Engineer: The binder covers a patch of strands and an adjoining loop on a G5 domain-containing protein from Actinomycetes, a surface where arginines sit among valines.

The target is: MTPTPRVERRTVVERRSIRYSTRRVTDPGLARGTTRVARHGVKGVLTLTYRVTFTDGRQTAKKLVRKVVTRAPVTRVVMVGTRAARRCDPNYSGCVPIASDVDCAGGGGNGPAYVSGTVRVIGSDIYDLDRDGDGIGCD

The starting binder, a 75-residue minibinder, is: MSEEDKELARRIAEALIGNYEKFAEARRGLGVTDEAQIRRLFDGFRMQVRDYIKYDGLSTEQALDKFIEKNFPDD

How do they meet?

Analyst: Every structure and outcome here is computed, and none is measured. The binder's third helix supplies most of the contacts, with help from the second. Each design changes the reference, meaning the best binder so far, and is compared with it.

Engineer: Take F to A at position 23 and M to L at position 47. The binder's F23 has no lasting target contact, while M47 lies against the target's R39.

Analyst: Predicted affinity is lower, so the starting binder stays the reference. L47 still meets target R39 and binder R40 gains contact with target R71, but binder F45 loses target V69. Removing the phenylalanine ring may loosen the binder's own packing.

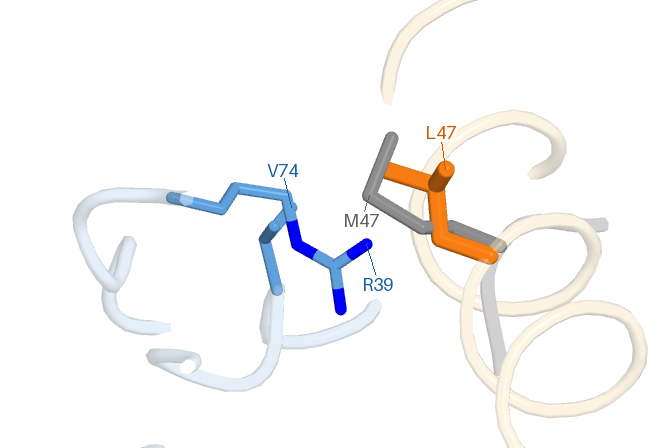
M to L at position 47 near target R39 and V74, with the old side chain gray, the new one orange and target residues blue. Here and below, any dashes link polar atoms that lie close in one sampled model; the text goes by what most predictions agree on, which may be fewer bonds.

Engineer: What about R to K at position 27 and D to N at position 56? R27 hydrogen-bonds to the backbone of target V69, and D56 forms a salt bridge with target R23.

Analyst: The pair is predicted to bind far worse, with no reliable placement on the target. Asparagine lacks the charge for that salt bridge, which may matter, but either change could be responsible.

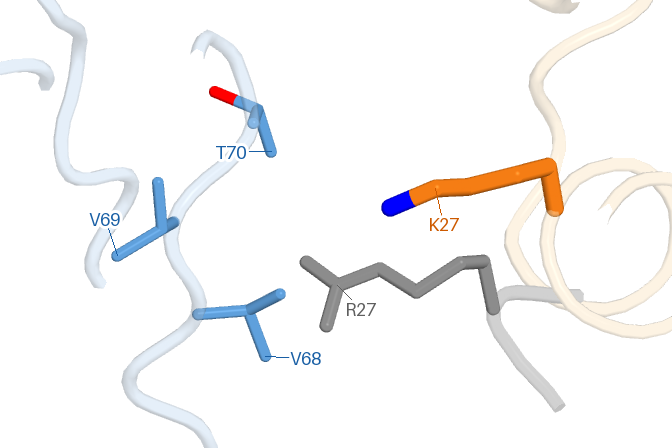
R to K at position 27, overlaid on the reference pose by target V68, V69 and T70.

Engineer: How about Q to S at position 37 and N to W at position 71? Q37 rests on target T70; the binder's N71, in helix four, has no regular target partner.

Analyst: They are predicted to be tolerated, without a gain, and are not kept. Binder W71 reaches target V69 and P73, and binder Y52 meets target R23, while S37 only grazes target T70. Gains and losses may cancel.

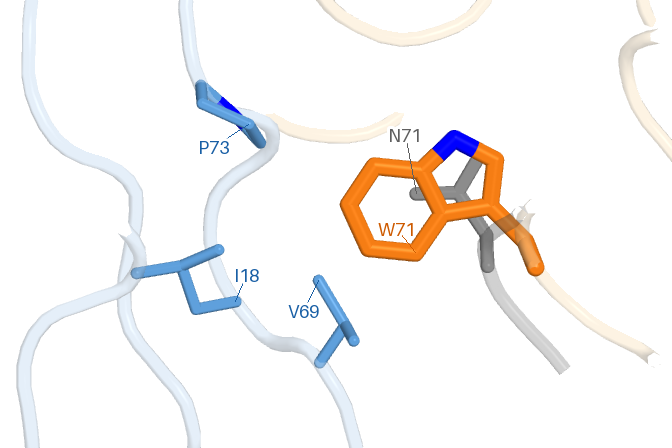
N to W at position 71, with target I18, V69 and P73.

Engineer: Consider R to E at position 27 and Q to H at position 37, which touch the target's V69 backbone and T70, respectively.

Analyst: This design is much less likely to bind, by the model, and its position is uncertain. A charge reversal and a stiffer side chain arrive together, so their effects cannot be separated.

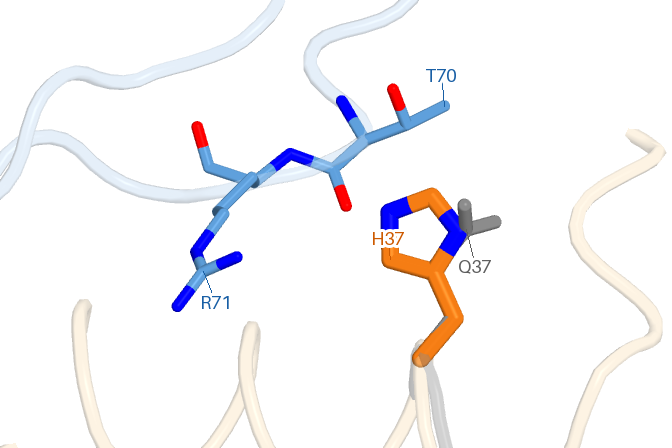
Q to H at position 37, overlaid on the reference pose by target T70 and R71.

Engineer: And N to D at position 19 with M to L at position 47? N19 is a loop residue without a persistent target contact; M47 touches target R39.

Analyst: Predicted affinity is higher, and this becomes the reference. L47 touches both R39 and V74 of the target, while D19 makes no lasting contact. Leucine may suit the nonpolar valine, and extra negative charge may suit this basic surface. The same leucine appeared in a weaker design, so it cannot take the credit alone.

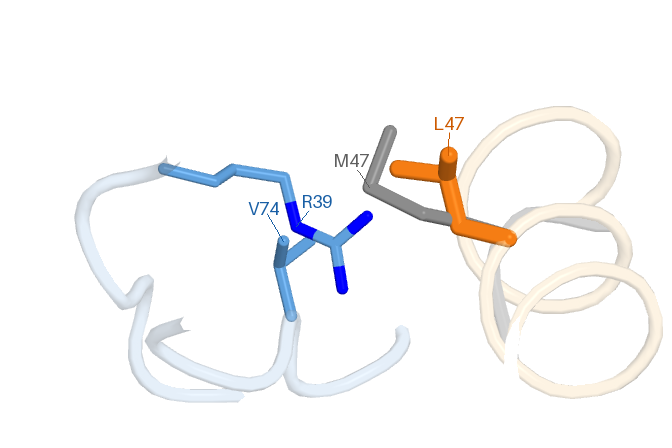
M to L at position 47, beside target R39 and V74.

Engineer: What of L to M at position 41 and D to Y at position 51? L41 nestles against target V69, T70, R71 and A72, and D51 pairs with target R39.

Analyst: They are predicted to destabilize the complex severely, leaving no dependable pose. Tyrosine gives up the charge pairing, and flexible methionine may fit less snugly than leucine.

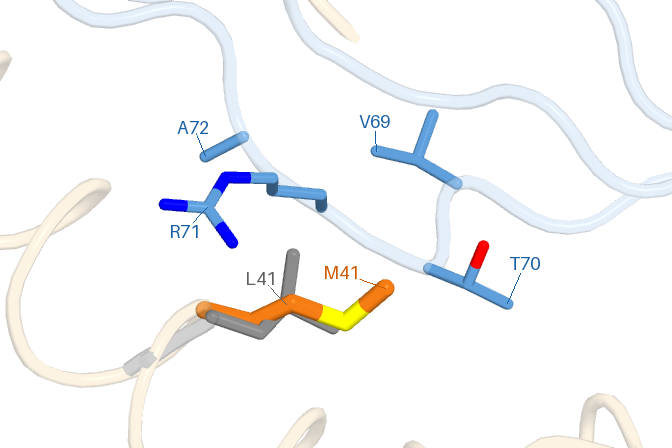
L to M at position 41, overlaid on the reference pose by target V69, T70, R71 and A72.

Engineer: Suppose we make L to I at position 30 and G to L at position 44. L30 lies on target V68 and hydrogen-bonds through its backbone to target R66. G44 skims target A72.

Analyst: That is predicted to be very damaging, and the model cannot settle on an arrangement. Leucine may crowd a spot where glycine lets the helix approach closely; isoleucine's branching could also disturb helix two.

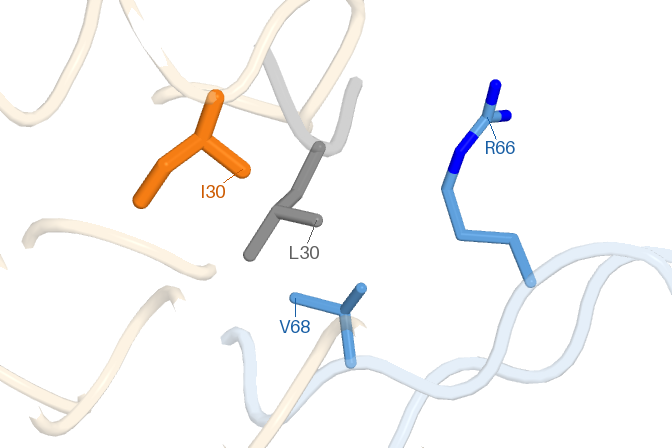
L to I at position 30, overlaid on the reference pose by target R66 and V68.

Engineer: Take R to E at position 40 and F to Y at position 72. R40 sits near a like charge, target R71. The binder's F72 has no stable target contact.

Analyst: Predicted affinity is essentially unchanged, so the reference stays. E40 forms a salt bridge with target R71, and Y72 finds no partner. However, binder Q37 loses target T70 and binder L47 loses target V74, perhaps offsetting the new bridge.

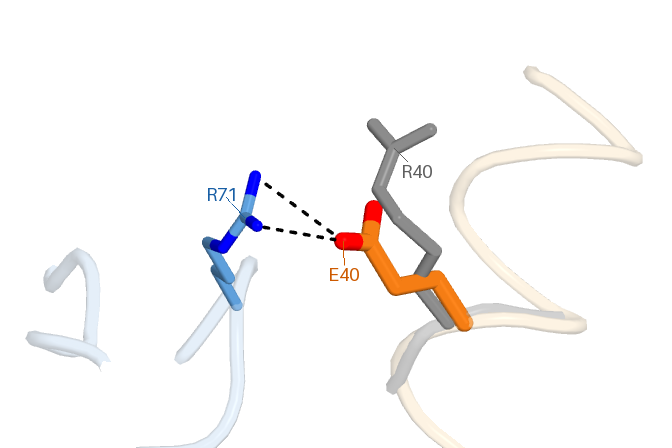
R to E at position 40, with target R71.

Engineer: How do V to M at position 32 and G to I at position 44 fare? V32, in a loop, leans on target V68, and G44 brushes target A72.

Analyst: The design is predicted to bind much worse, with no trustworthy pose. A second bulky replacement for G44 suggests that space is tight there, though methionine could contribute.

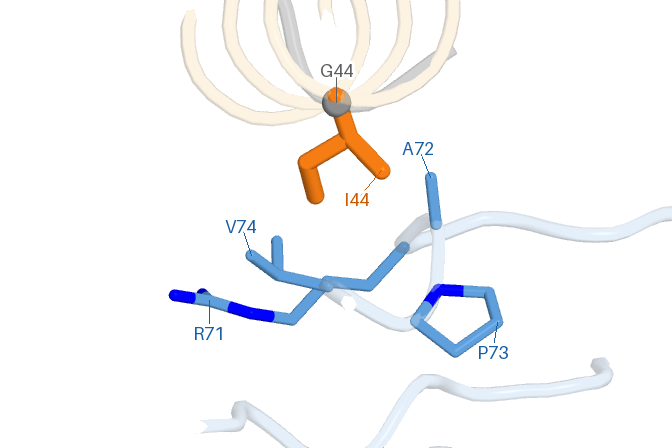
G to I at position 44, overlaid on the reference pose by target R71, A72, P73 and V74.

Engineer: What about L to F at position 30 and Q to V at position 48? L30 contacts target R66 and V68; Q48 hydrogen-bonds to the backbone of target P73.

Analyst: Predicted affinity is far lower, and the placement is unresolved. Valine's side chain cannot make that hydrogen bond, and phenylalanine may be too large beside target V68.

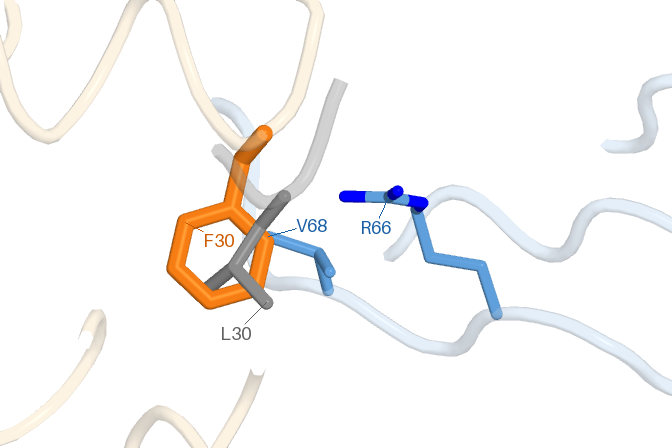
L to F at position 30, near target R66 and V68.

Engineer: Consider R to K at position 40, which is close to target R71, and Q to N at position 48, which bonds to target P73.

Analyst: Together they are predicted to be highly damaging, with no clear binding mode. Lysine keeps the charge, so suspicion falls more on asparagine, whose shorter amide may not reach the target backbone.

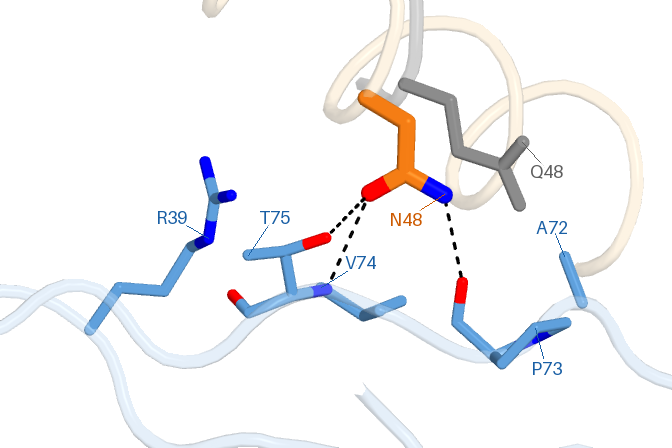
Q to N at position 48, with target R39, A72, P73, V74 and T75.

Engineer: And L to E at position 30 with D to Q at position 56? L30 covers target V68, and D56 pairs with target R23.

Analyst: The model makes this far less likely to bind and gives no convincing pose. It puts charge at a nonpolar contact and removes charge from a salt bridge, and either could be costly.

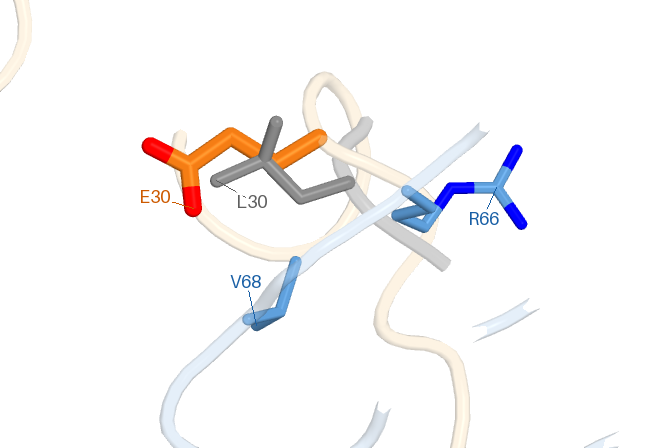
L to E at position 30, overlaid on the reference pose by target R66 and V68.

Engineer: What happens with L to E at position 41 and D to S at position 51? The old residues meet the target's V69 to A72 stretch and R39, respectively.

Analyst: They are predicted to destabilize the complex greatly, and the pose is in doubt. Glutamate probably suits a nonpolar contact poorly, even near an arginine, while serine cannot balance target R39.

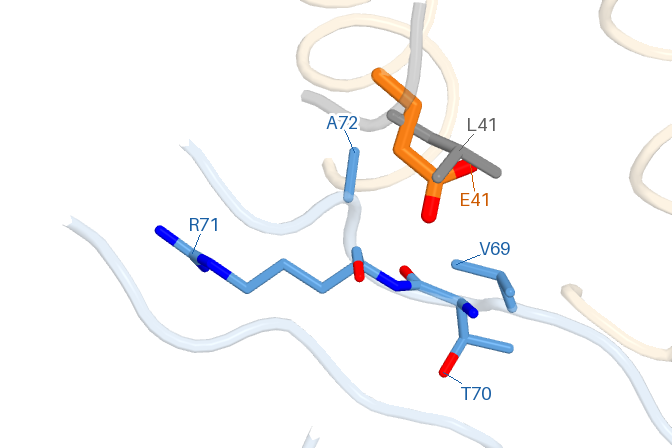
L to E at position 41, overlaid on the reference pose by target V69, T70, R71 and A72.

Engineer: Take K to A at position 22 and R to Q at position 27. K22 has no consistent target contact, and R27 bonds to the backbone of target V69.

Analyst: This is predicted to bind better and becomes the reference. A22 remains without a partner, and Q27 only brushes target V68, so the arginine's hydrogen bond appears dispensable. Binder Q37 trades its packing against target T70 for a hydrogen bond to that residue's backbone, and binder D75 gains a salt bridge with target K67. Shedding positive charge may help, but cannot be the whole story, since glutamate at position 27 was part of a much weaker design.

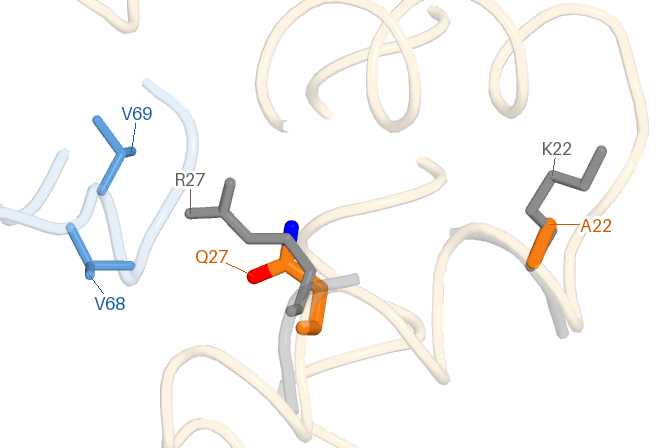
R to Q at position 27 and K to A at position 22, with target V68 and V69.

Engineer: How about L to W at position 30 and L to D at position 47? L30 sits on target V68, while L47 now only lightly touches target R39 and V74.

Analyst: Predicted affinity drops sharply, with no firm placement. Tryptophan may not fit leucine's space, and aspartate tends to weaken a helix, whatever its attraction to target R39.

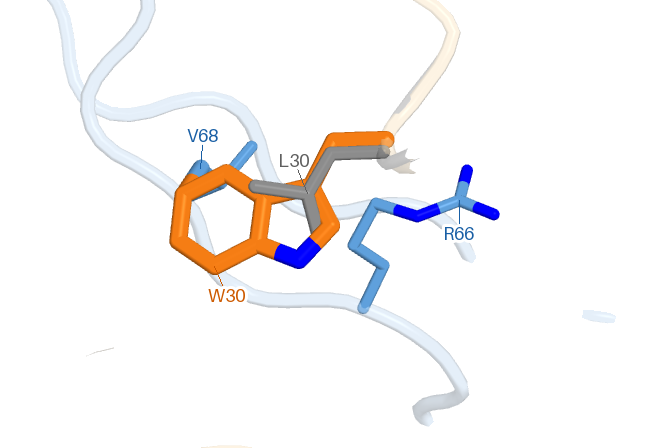
L to W at position 30, beside target R66 and V68.

Engineer: What of L to I at position 41 and D to M at position 56? L41 lies along target V69 to A72, and D56 bridges to target R23.

Analyst: The combination is predicted to be severely damaging, and no pose is credible. Isoleucine keeps the size but alters the shape, while methionine forfeits the salt bridge; either may explain it.

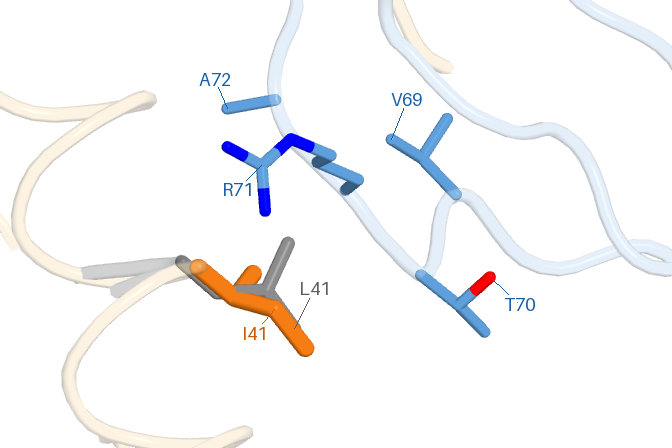
L to I at position 41, overlaid on the reference pose by target V69, T70, R71 and A72.

Engineer: Consider G to P at position 31 and Y to S at position 55. G31, in a loop, grazes target R66, and Y55 spreads over target R23, V25 and V77.

Analyst: Binding is much less likely, by the model, and the binder's location is unclear. Serine cannot cover what the ring did, and proline may distort the turn after helix two.

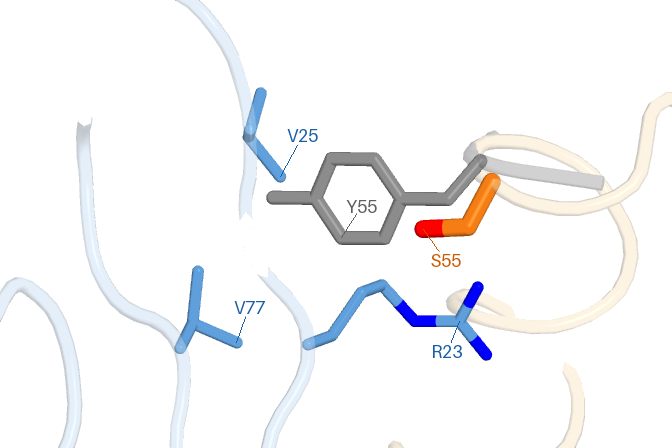
Y to S at position 55, overlaid on the reference pose by target R23, V25 and V77.

Engineer: And L to F at both positions 41 and 47? L41 contacts target V69 to A72; L47 skims target R39 and V74.

Analyst: That design is predicted to bind far worse, without a reliable pose. The rings preserve nonpolar character but may be too bulky for the helix to seat.

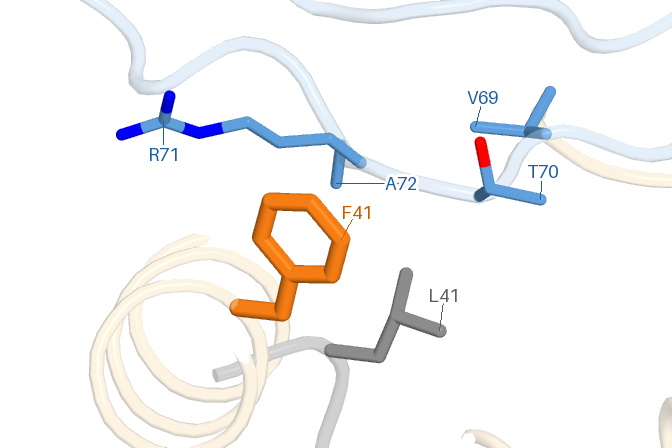
L to F at position 41, near target V69, T70, R71 and A72.

Engineer: Which design comes out best overall?

Analyst: The one carrying N to D at position 19, K to A at position 22, R to Q at position 27 and M to L at position 47. It is predicted to bind far better than the start, with a confidently modelled interface.

Its sequence is: MSEEDKELARRIAEALIGDYEAFAEAQRGLGVTDEAQIRRLFDGFRLQVRDYIKYDGLSTEQALDKFIEKNFPDD

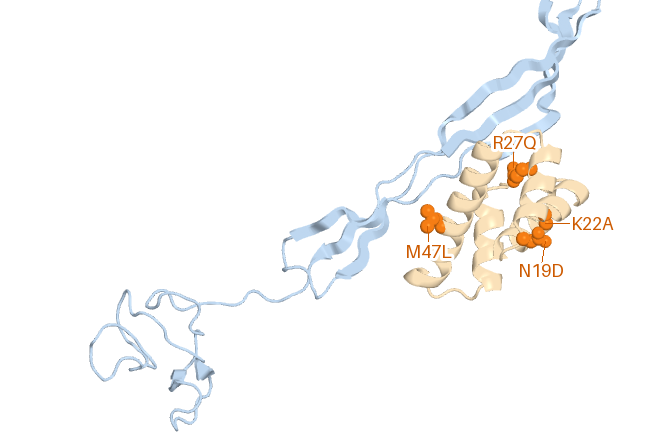
The final complex, with the target pale blue, the binder pale orange and the changed side chains as orange spheres.

Engineer: So what does this target want from a binder?

Analyst: The predictions favor nonpolar side chains of the appropriate shape: binder L30 on target V68, L41 and F45 along the target's V69 to A72 stretch, and Y55 over target R23, V25 and V77. They favor acids facing basic residues, with binder D51, D56 and D75 meeting target R39, R23 and K67, respectively. Binder Q37 and Q48 supply hydrogen bonds to the target backbone at T70 and P73, as does the backbone of L30 to target R66. Binder R50 remains near target R39, an untested meeting of like charges.

The predictions argue against adding bulk at G44, replacing L30 or L41, shortening Q48 or Y55, and neutralizing D51 or D56. These changes all came in pairs, so each warning is an inference. An added contact or salt bridge need not raise predicted affinity when others are lost along with it.